A methionine in a surface loop stands out at the binding site of the target, a gamma-glutamylcyclotransferase AIG2-like domain-containing protein from Flavobacteriaceae. All structures here are computed models of the complex, and all binding outcomes are predictions drawn from them, not measurements.

Target sequence: MKDTILLFTYGTLQELDIQLELFGRELSGEPDSLNGYRLSDKKIMGRYKVIHETGAPEDRLDGVCYTLTFQELLDTDTYEGEAYKRILVTLASGKKAWVYVENSI

Starting binder, 69 residues: SVTDAKFLRSNLARLRPKMTPERRAEFARFLAARGVPFEDPTLADVASLSEADKQALVDLLEKEFGKLH

The binder's first and fourth helices meet around that methionine, target Met45, and its neighbors Ile44, Arg47 and Tyr48. The first helix also reaches target Glu82 and Ala83, while the binder's C-terminal loop lies by target Glu15 and Tyr79. Each round makes replacements in the best binder so far, called the reference.

## Round 1: position 8

The replacement is leucine 8 to valine, in the first helix, where the leucine rests against target Met45. The variant ranks lower than the starting design and is dropped. Val8 still meets Met45, but its shorter, beta-branched side chain may cover the methionine less well or suit the helix less.

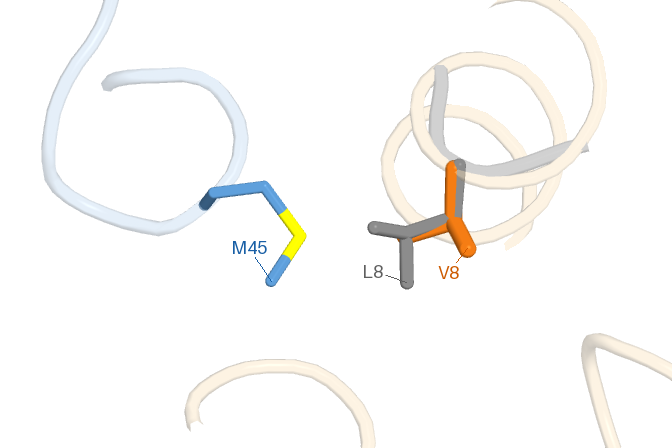
Leucine 8 to valine beside target Met45, with the old side chain gray, the new one orange and the target's residues blue. Each close-up shows one of several predicted models, with close polar atoms joined by dashes; some don't hold up in repeat predictions, and the text doesn't count them.

## Round 2: position 7

Phenylalanine 7 to asparagine alters a first-helix residue nestled among target Ile44, Met45, Tyr48 and Ala83. This is predicted to diminish binding greatly, and Phe7 stays. The model cannot place the variant reliably, probably because a small polar amide cannot fill the hydrophobic space the ring occupies.

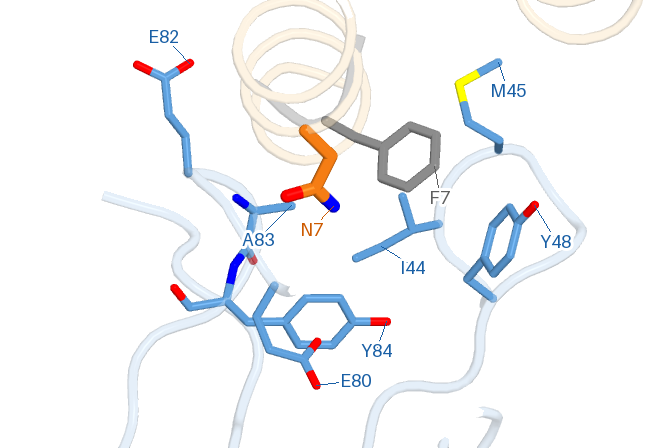
Phenylalanine 7 to asparagine, overlaid on the reference pose, with target Ile44, Met45, Tyr48 and Ala83 among the residues drawn.

## Round 3: position 4

Aspartate 4 to leucine changes a first-helix residue that touches target Met45 and hydrogen-bonds to its backbone. By the model, the variant is far less likely to bind, so the reference stands. No dependable complex emerges. A leucine side chain cannot form that hydrogen bond, which may be what positions the helix on the target loop.

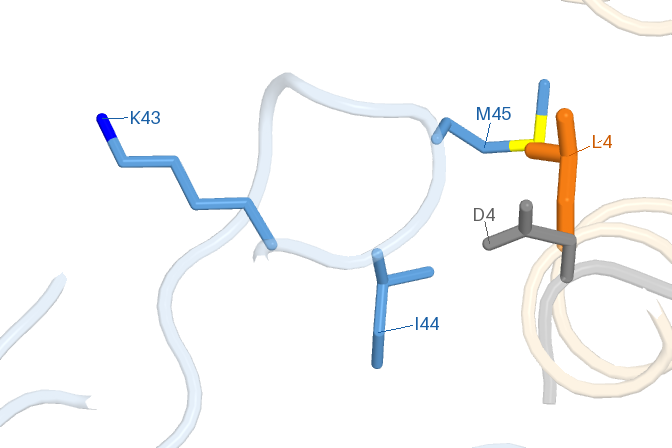
Aspartate 4 to leucine, overlaid on the reference pose, beside target Lys43, Ile44 and Met45.

## Round 4: positions 54 and 59

The fourth helix receives lysine 54 to tyrosine and aspartate 59 to glutamine. Lys54 grazes target Met45, and Asp59 forms a salt bridge with target Arg47. The pair is inferior by the score and is not kept. Tyr54 lies against Met45, while Gln59 has no lasting contact with the target. The lost charge pair may outweigh the added packing, though neither replacement is tested alone.

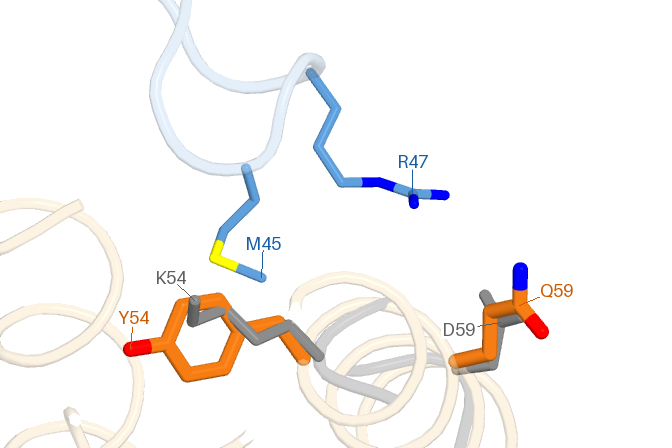
Lysine 54 to tyrosine and aspartate 59 to glutamine, with target Met45 and Arg47.

## Round 5: position 14

Arginine 14 to methionine affects a first-helix residue that leans on target Thr78. The ranking is essentially unchanged, and the reference keeps Arg14. Met14 makes the same contact, suggesting that it depends on a long side chain more than on charge.

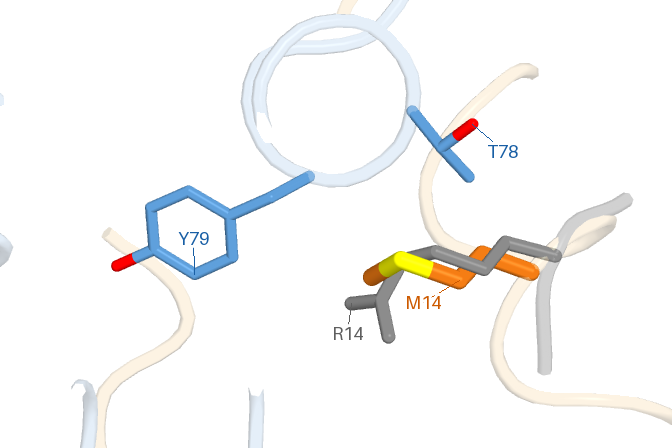
Arginine 14 to methionine near target Thr78 and Tyr79.

## Round 6: positions 40, 58 and 67

This round combines aspartate 40 to asparagine, valine 58 to leucine and lysine 67 to arginine. Asp40 sits in a loop without persistent target contact, fourth-helix Val58 touches target Met45 and Arg47, and Lys67 in the C-terminal loop forms a salt bridge with target Glu15. The variant ranks higher and becomes the reference.

Leu58 keeps the valine's partners and also reaches target Tyr48. Arg67 rests on target Thr12 in place of the salt bridge, and Asn40 stays unengaged. Fuller packing by leucine is a plausible cause, but the three effects cannot be separated.

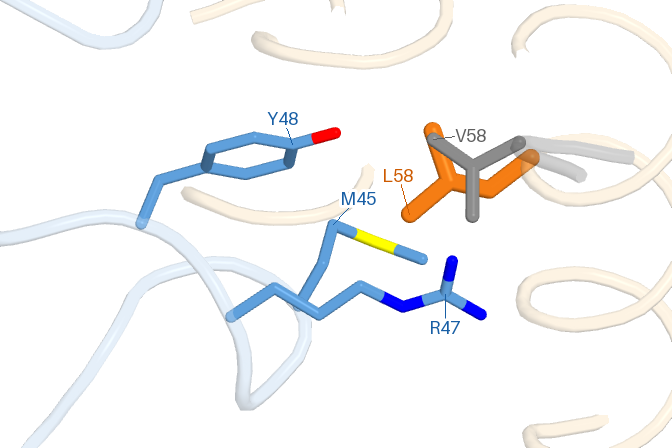
Valine 58 to leucine with target Met45, Arg47 and Tyr48.

## Round 7: position 68

Leucine 68 to valine shortens a C-terminal loop residue that now only brushes target Tyr48 and Tyr79. The replacement is expected to help and is carried forward. Val68 itself just skims Tyr79, but binder Arg67 gains a salt bridge with target Asp17. Meanwhile, packing is lost between binder Leu58 and target Tyr48, and between binder His69 and target Glu80. The benefit may be indirect, arising as the loop resettles.

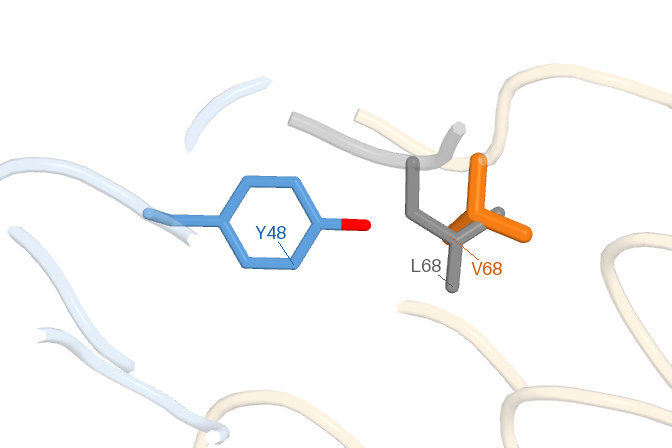
Leucine 68 to valine beside target Tyr48.

## Round 8: positions 11 and 64

Asparagine 11 to valine is paired with glutamate 64 to arginine. First-helix Asn11 makes glancing contact with target Tyr79, and fourth-helix Glu64 has no stable target partner. Superior by the score, this variant becomes the reference. Neither new residue engages the target steadily, so the contacts do not explain the gain.

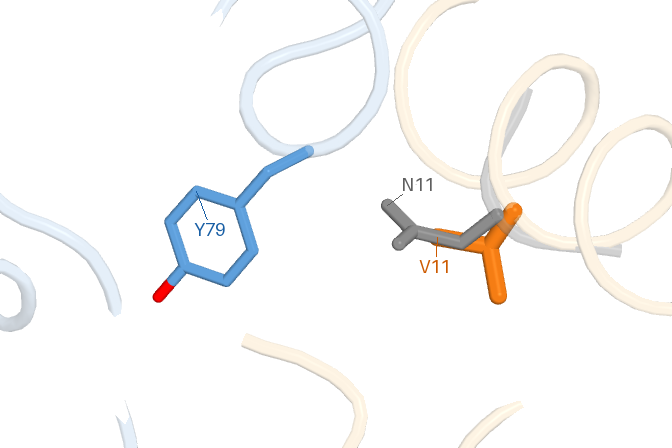
Asparagine 11 to valine near target Tyr79.

## Round 9: positions 61 and 67

The replacements are leucine 61 to phenylalanine and arginine 67 to lysine. Leu61, in the fourth helix, lacks a regular target contact, while Arg67 now forms salt bridges with target Glu15 and Asp17 and touches target Ile18. The variant ranks about level with the reference, which is retained. Lys67 keeps those contacts, Phe61 adds none, and binder Glu62 gains a hydrogen bond to target Tyr48. Either positive side chain appears to suit this acidic patch.

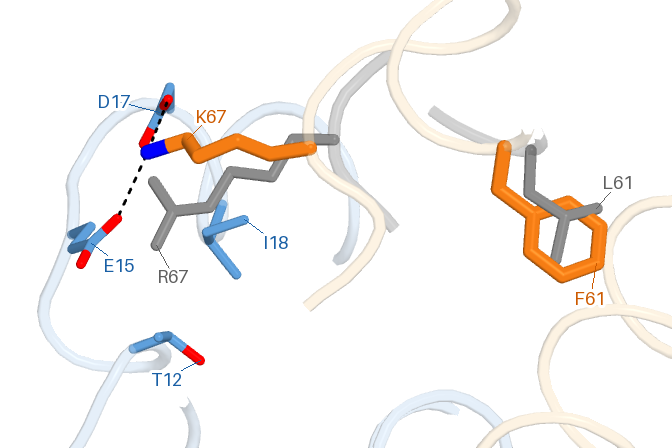
Arginine 67 to lysine and leucine 61 to phenylalanine, with target Thr12, Glu15, Asp17 and Ile18.

## Round 10: positions 4, 8 and 62

Aspartate 4 to tryptophan, leucine 8 to phenylalanine and glutamate 62 to tryptophan come together. Asp4 and Leu8 engage target Met45, and fourth-helix Glu62 forms a salt bridge with target Arg47. The set ranks far lower and is discarded. No trustworthy binding arrangement is found. Lost polar contacts and crowding by the rings could both contribute, and no single replacement can be blamed.

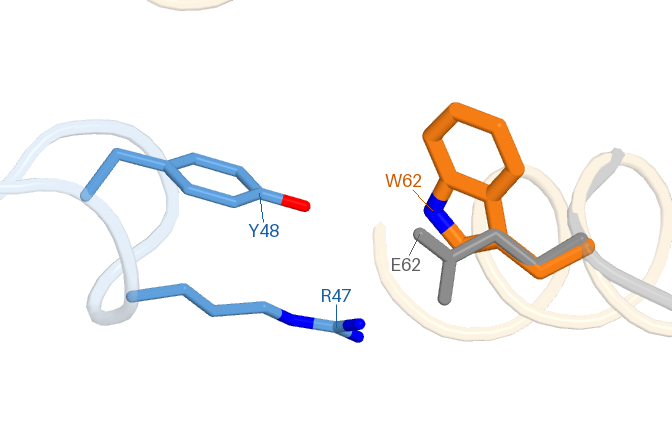
Glutamate 62 to tryptophan, overlaid on the reference pose, with target Arg47 and Tyr48.

## Round 11: position 4

Aspartate 4 to leucine is now made in the updated reference, where Asp4 still hydrogen-bonds to the backbone of target Met45. It is expected to hurt severely and is rejected. As in round 3, the complex is uncertain, which suggests that the intervening gains cannot make up for this bond.

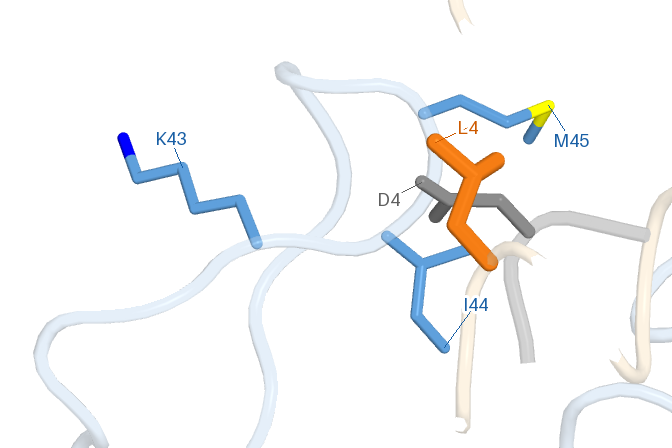
Aspartate 4 to leucine beside target Lys43, Ile44 and Met45.

## Round 12: position 4

Aspartate 4 to phenylalanine puts an aromatic ring where the carboxylate meets the backbone of target Met45. The variant is far inferior by the score, and Asp4 remains. The model settles on no convincing placement. Like leucine and tryptophan, phenylalanine is bulkier than aspartate and lacks its hydrogen-bond acceptors, and either difference could be responsible.

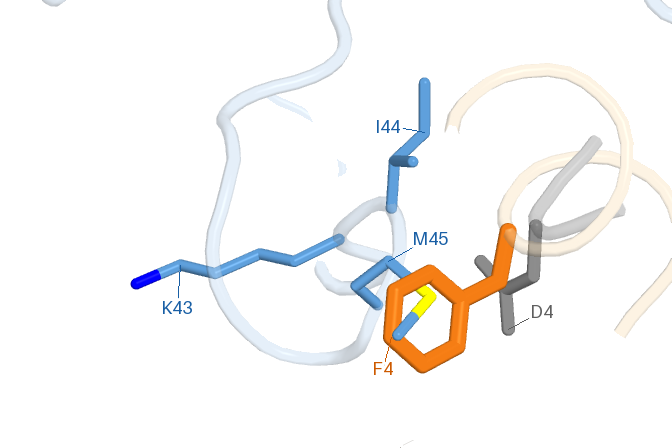
Aspartate 4 to phenylalanine, overlaid on the reference pose, beside target Lys43, Ile44 and Met45.

## Round 13: position 69

Histidine 69 to methionine changes the binder's terminal residue, which lies against target Tyr48 and Tyr79 and hydrogen-bonds to target Glu80. Predicted binding is about the same, so the reference holds. Met69 loses the hydrogen bond but packs against all of these and target Tyr84. The broader packing may offset the missing bond.

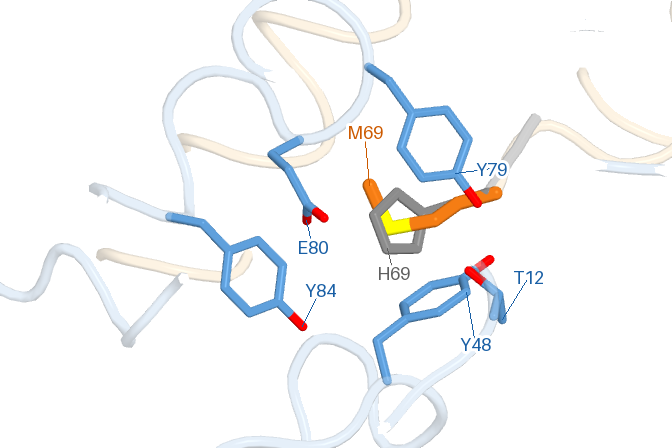
Histidine 69 to methionine among target Thr12, Tyr48, Tyr79, Glu80 and Tyr84.

## Round 14: positions 10 and 55

Serine 10 to phenylalanine accompanies glutamine 55 to tyrosine. First-helix Ser10 sits against target Gly81 and Glu82, hydrogen-bonding to the latter's backbone. Fourth-helix Gln55 hydrogen-bonds to target Arg47 and the backbone of target Met45. The pair is predicted to diminish binding sharply and is set aside.

Phe10 rests on target Thr78 and Gly81, and Tyr55 on Met45, without any of those hydrogen bonds. Binder His69 also loses its hydrogen bond to target Glu80, and binder Thr3 trades contact with target Ala83 for Ser104. Aromatic packing seems a poor substitute for these close polar contacts.

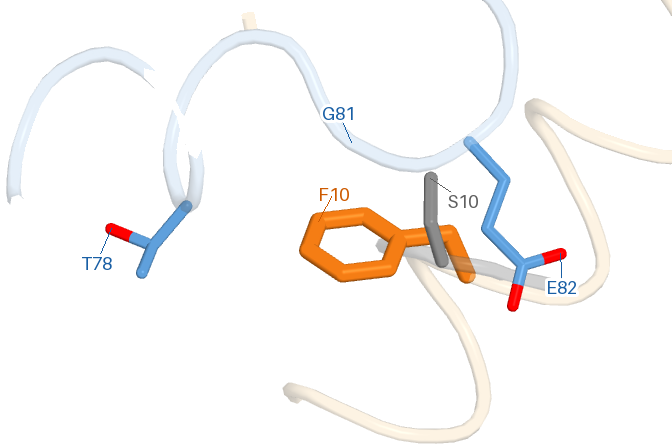
Serine 10 to phenylalanine with target Thr78, Gly81 and Glu82.

## Round 15: positions 55 and 58

Glutamine 55 to tyrosine is combined with leucine 58 to alanine. Both original residues engage target Met45 and Arg47, the glutamine through hydrogen bonds and the leucine through packing. The model rates this variant much less likely to bind, and it is not adopted. Tyr55 only leans on Met45, and Ala58 hardly reaches either partner. Together they probably loosen the hold on the target loop.

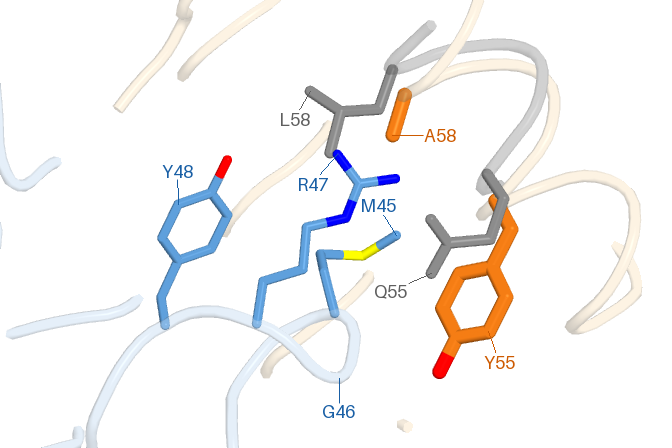
Glutamine 55 to tyrosine and leucine 58 to alanine, with target Met45, Gly46, Arg47 and Tyr48.

## Round 16: positions 54 and 58

Lysine 54 to leucine joins leucine 58 to valine. Lys54 lightly touches target Met45, while Leu58 packs against it and target Arg47. The variant ranks lower, leaving the reference in place. Leu54 and Val58 both contact Met45, but Val58 misses Arg47. Binder Ser10 and Glu62 gain hydrogen bonds to target Glu82 and Tyr48, respectively. The result fits a preference for leucine at 58, although Leu54 could also be the cause.

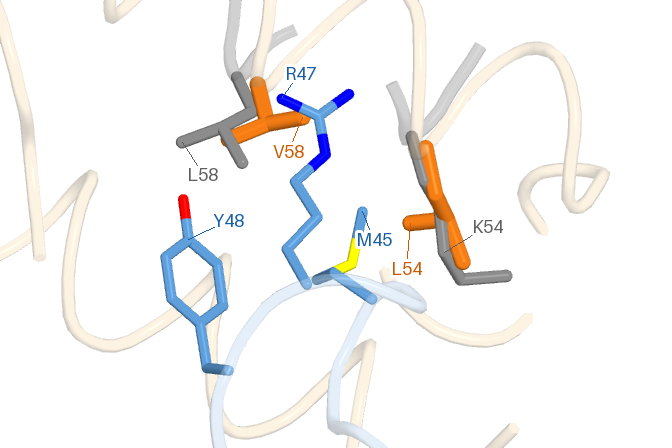
Leucine 58 to valine and lysine 54 to leucine, with target Met45, Arg47 and Tyr48.

## Round 17: positions 6 and 69

The replacements are lysine 6 to tryptophan and histidine 69 to isoleucine. First-helix Lys6 lies along target Glu82 and Ala83 and hydrogen-bonds to the backbone of target Asn103 and Ile105. His69 touches target Tyr48 and Tyr79 and hydrogen-bonds to target Glu80. The pair is expected to hurt greatly and is dropped.

Trp6 packs against target Glu82 and Asn103 through Ile105, and Ile69 against target Tyr48, Tyr79 and Tyr84. Neither keeps a hydrogen bond, though binder Glu62 gains one to target Tyr48. Since methionine is tolerated at 69, losing the lysine may matter more, but isoleucine is not tested alone.

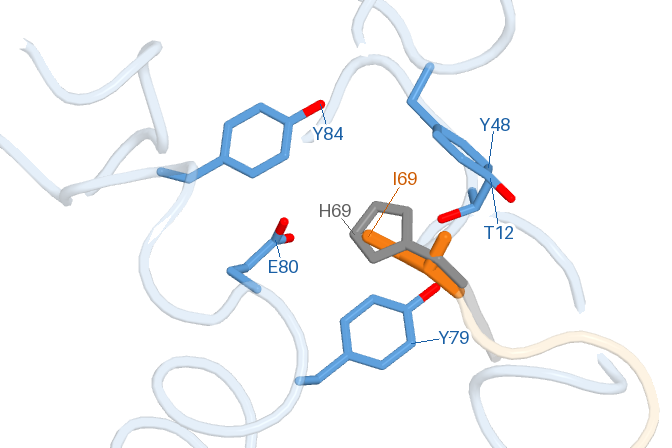
Histidine 69 to isoleucine among target Thr12, Tyr48, Tyr79, Glu80 and Tyr84.

## What the predictions favor

The best design is the reference from round 8, which ranks far higher than the start and has a confidently modeled interface. It carries aspartate 40 to asparagine, valine 58 to leucine, lysine 67 to arginine, leucine 68 to valine, asparagine 11 to valine and glutamate 64 to arginine.

Final binder: SVTDAKFLRSVLARLRPKMTPERRAEFARFLAARGVPFENPTLADVASLSEADKQALLDLLEKRFGRVH

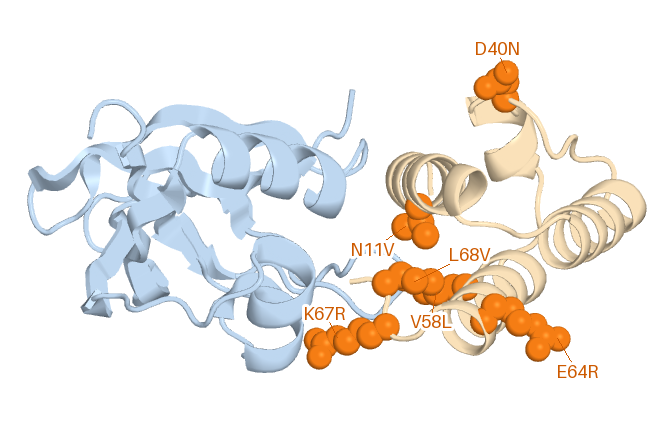
The whole final complex, with the target pale blue, the binder pale orange and side chains that differ from the start as orange spheres.

The predictions favor a binder that surrounds target Met45 with hydrophobic side chains while hydrogen-bonding to its backbone. Single replacements give the clearest support for binder Phe7 and Asp4, followed by Leu8. Combined replacements suggest keeping binder Gln55, Leu58 and the acidic Asp59 and Glu62 toward target Arg47. They also point to a small polar residue at binder position 10 and a lysine at 6, both bonding to target backbone.

The edges appear more permissive. Binder position 67 accepts arginine or lysine opposite target Glu15 and Asp17, and positions 14 and 69 tolerate methionine. Residues with little direct contact can still matter, as binder Val68 shows. Above all, the predictions disfavor removing the ring at binder position 7 or exchanging side chains that bond to the target's backbone for bulky hydrophobic ones, even where these add packing.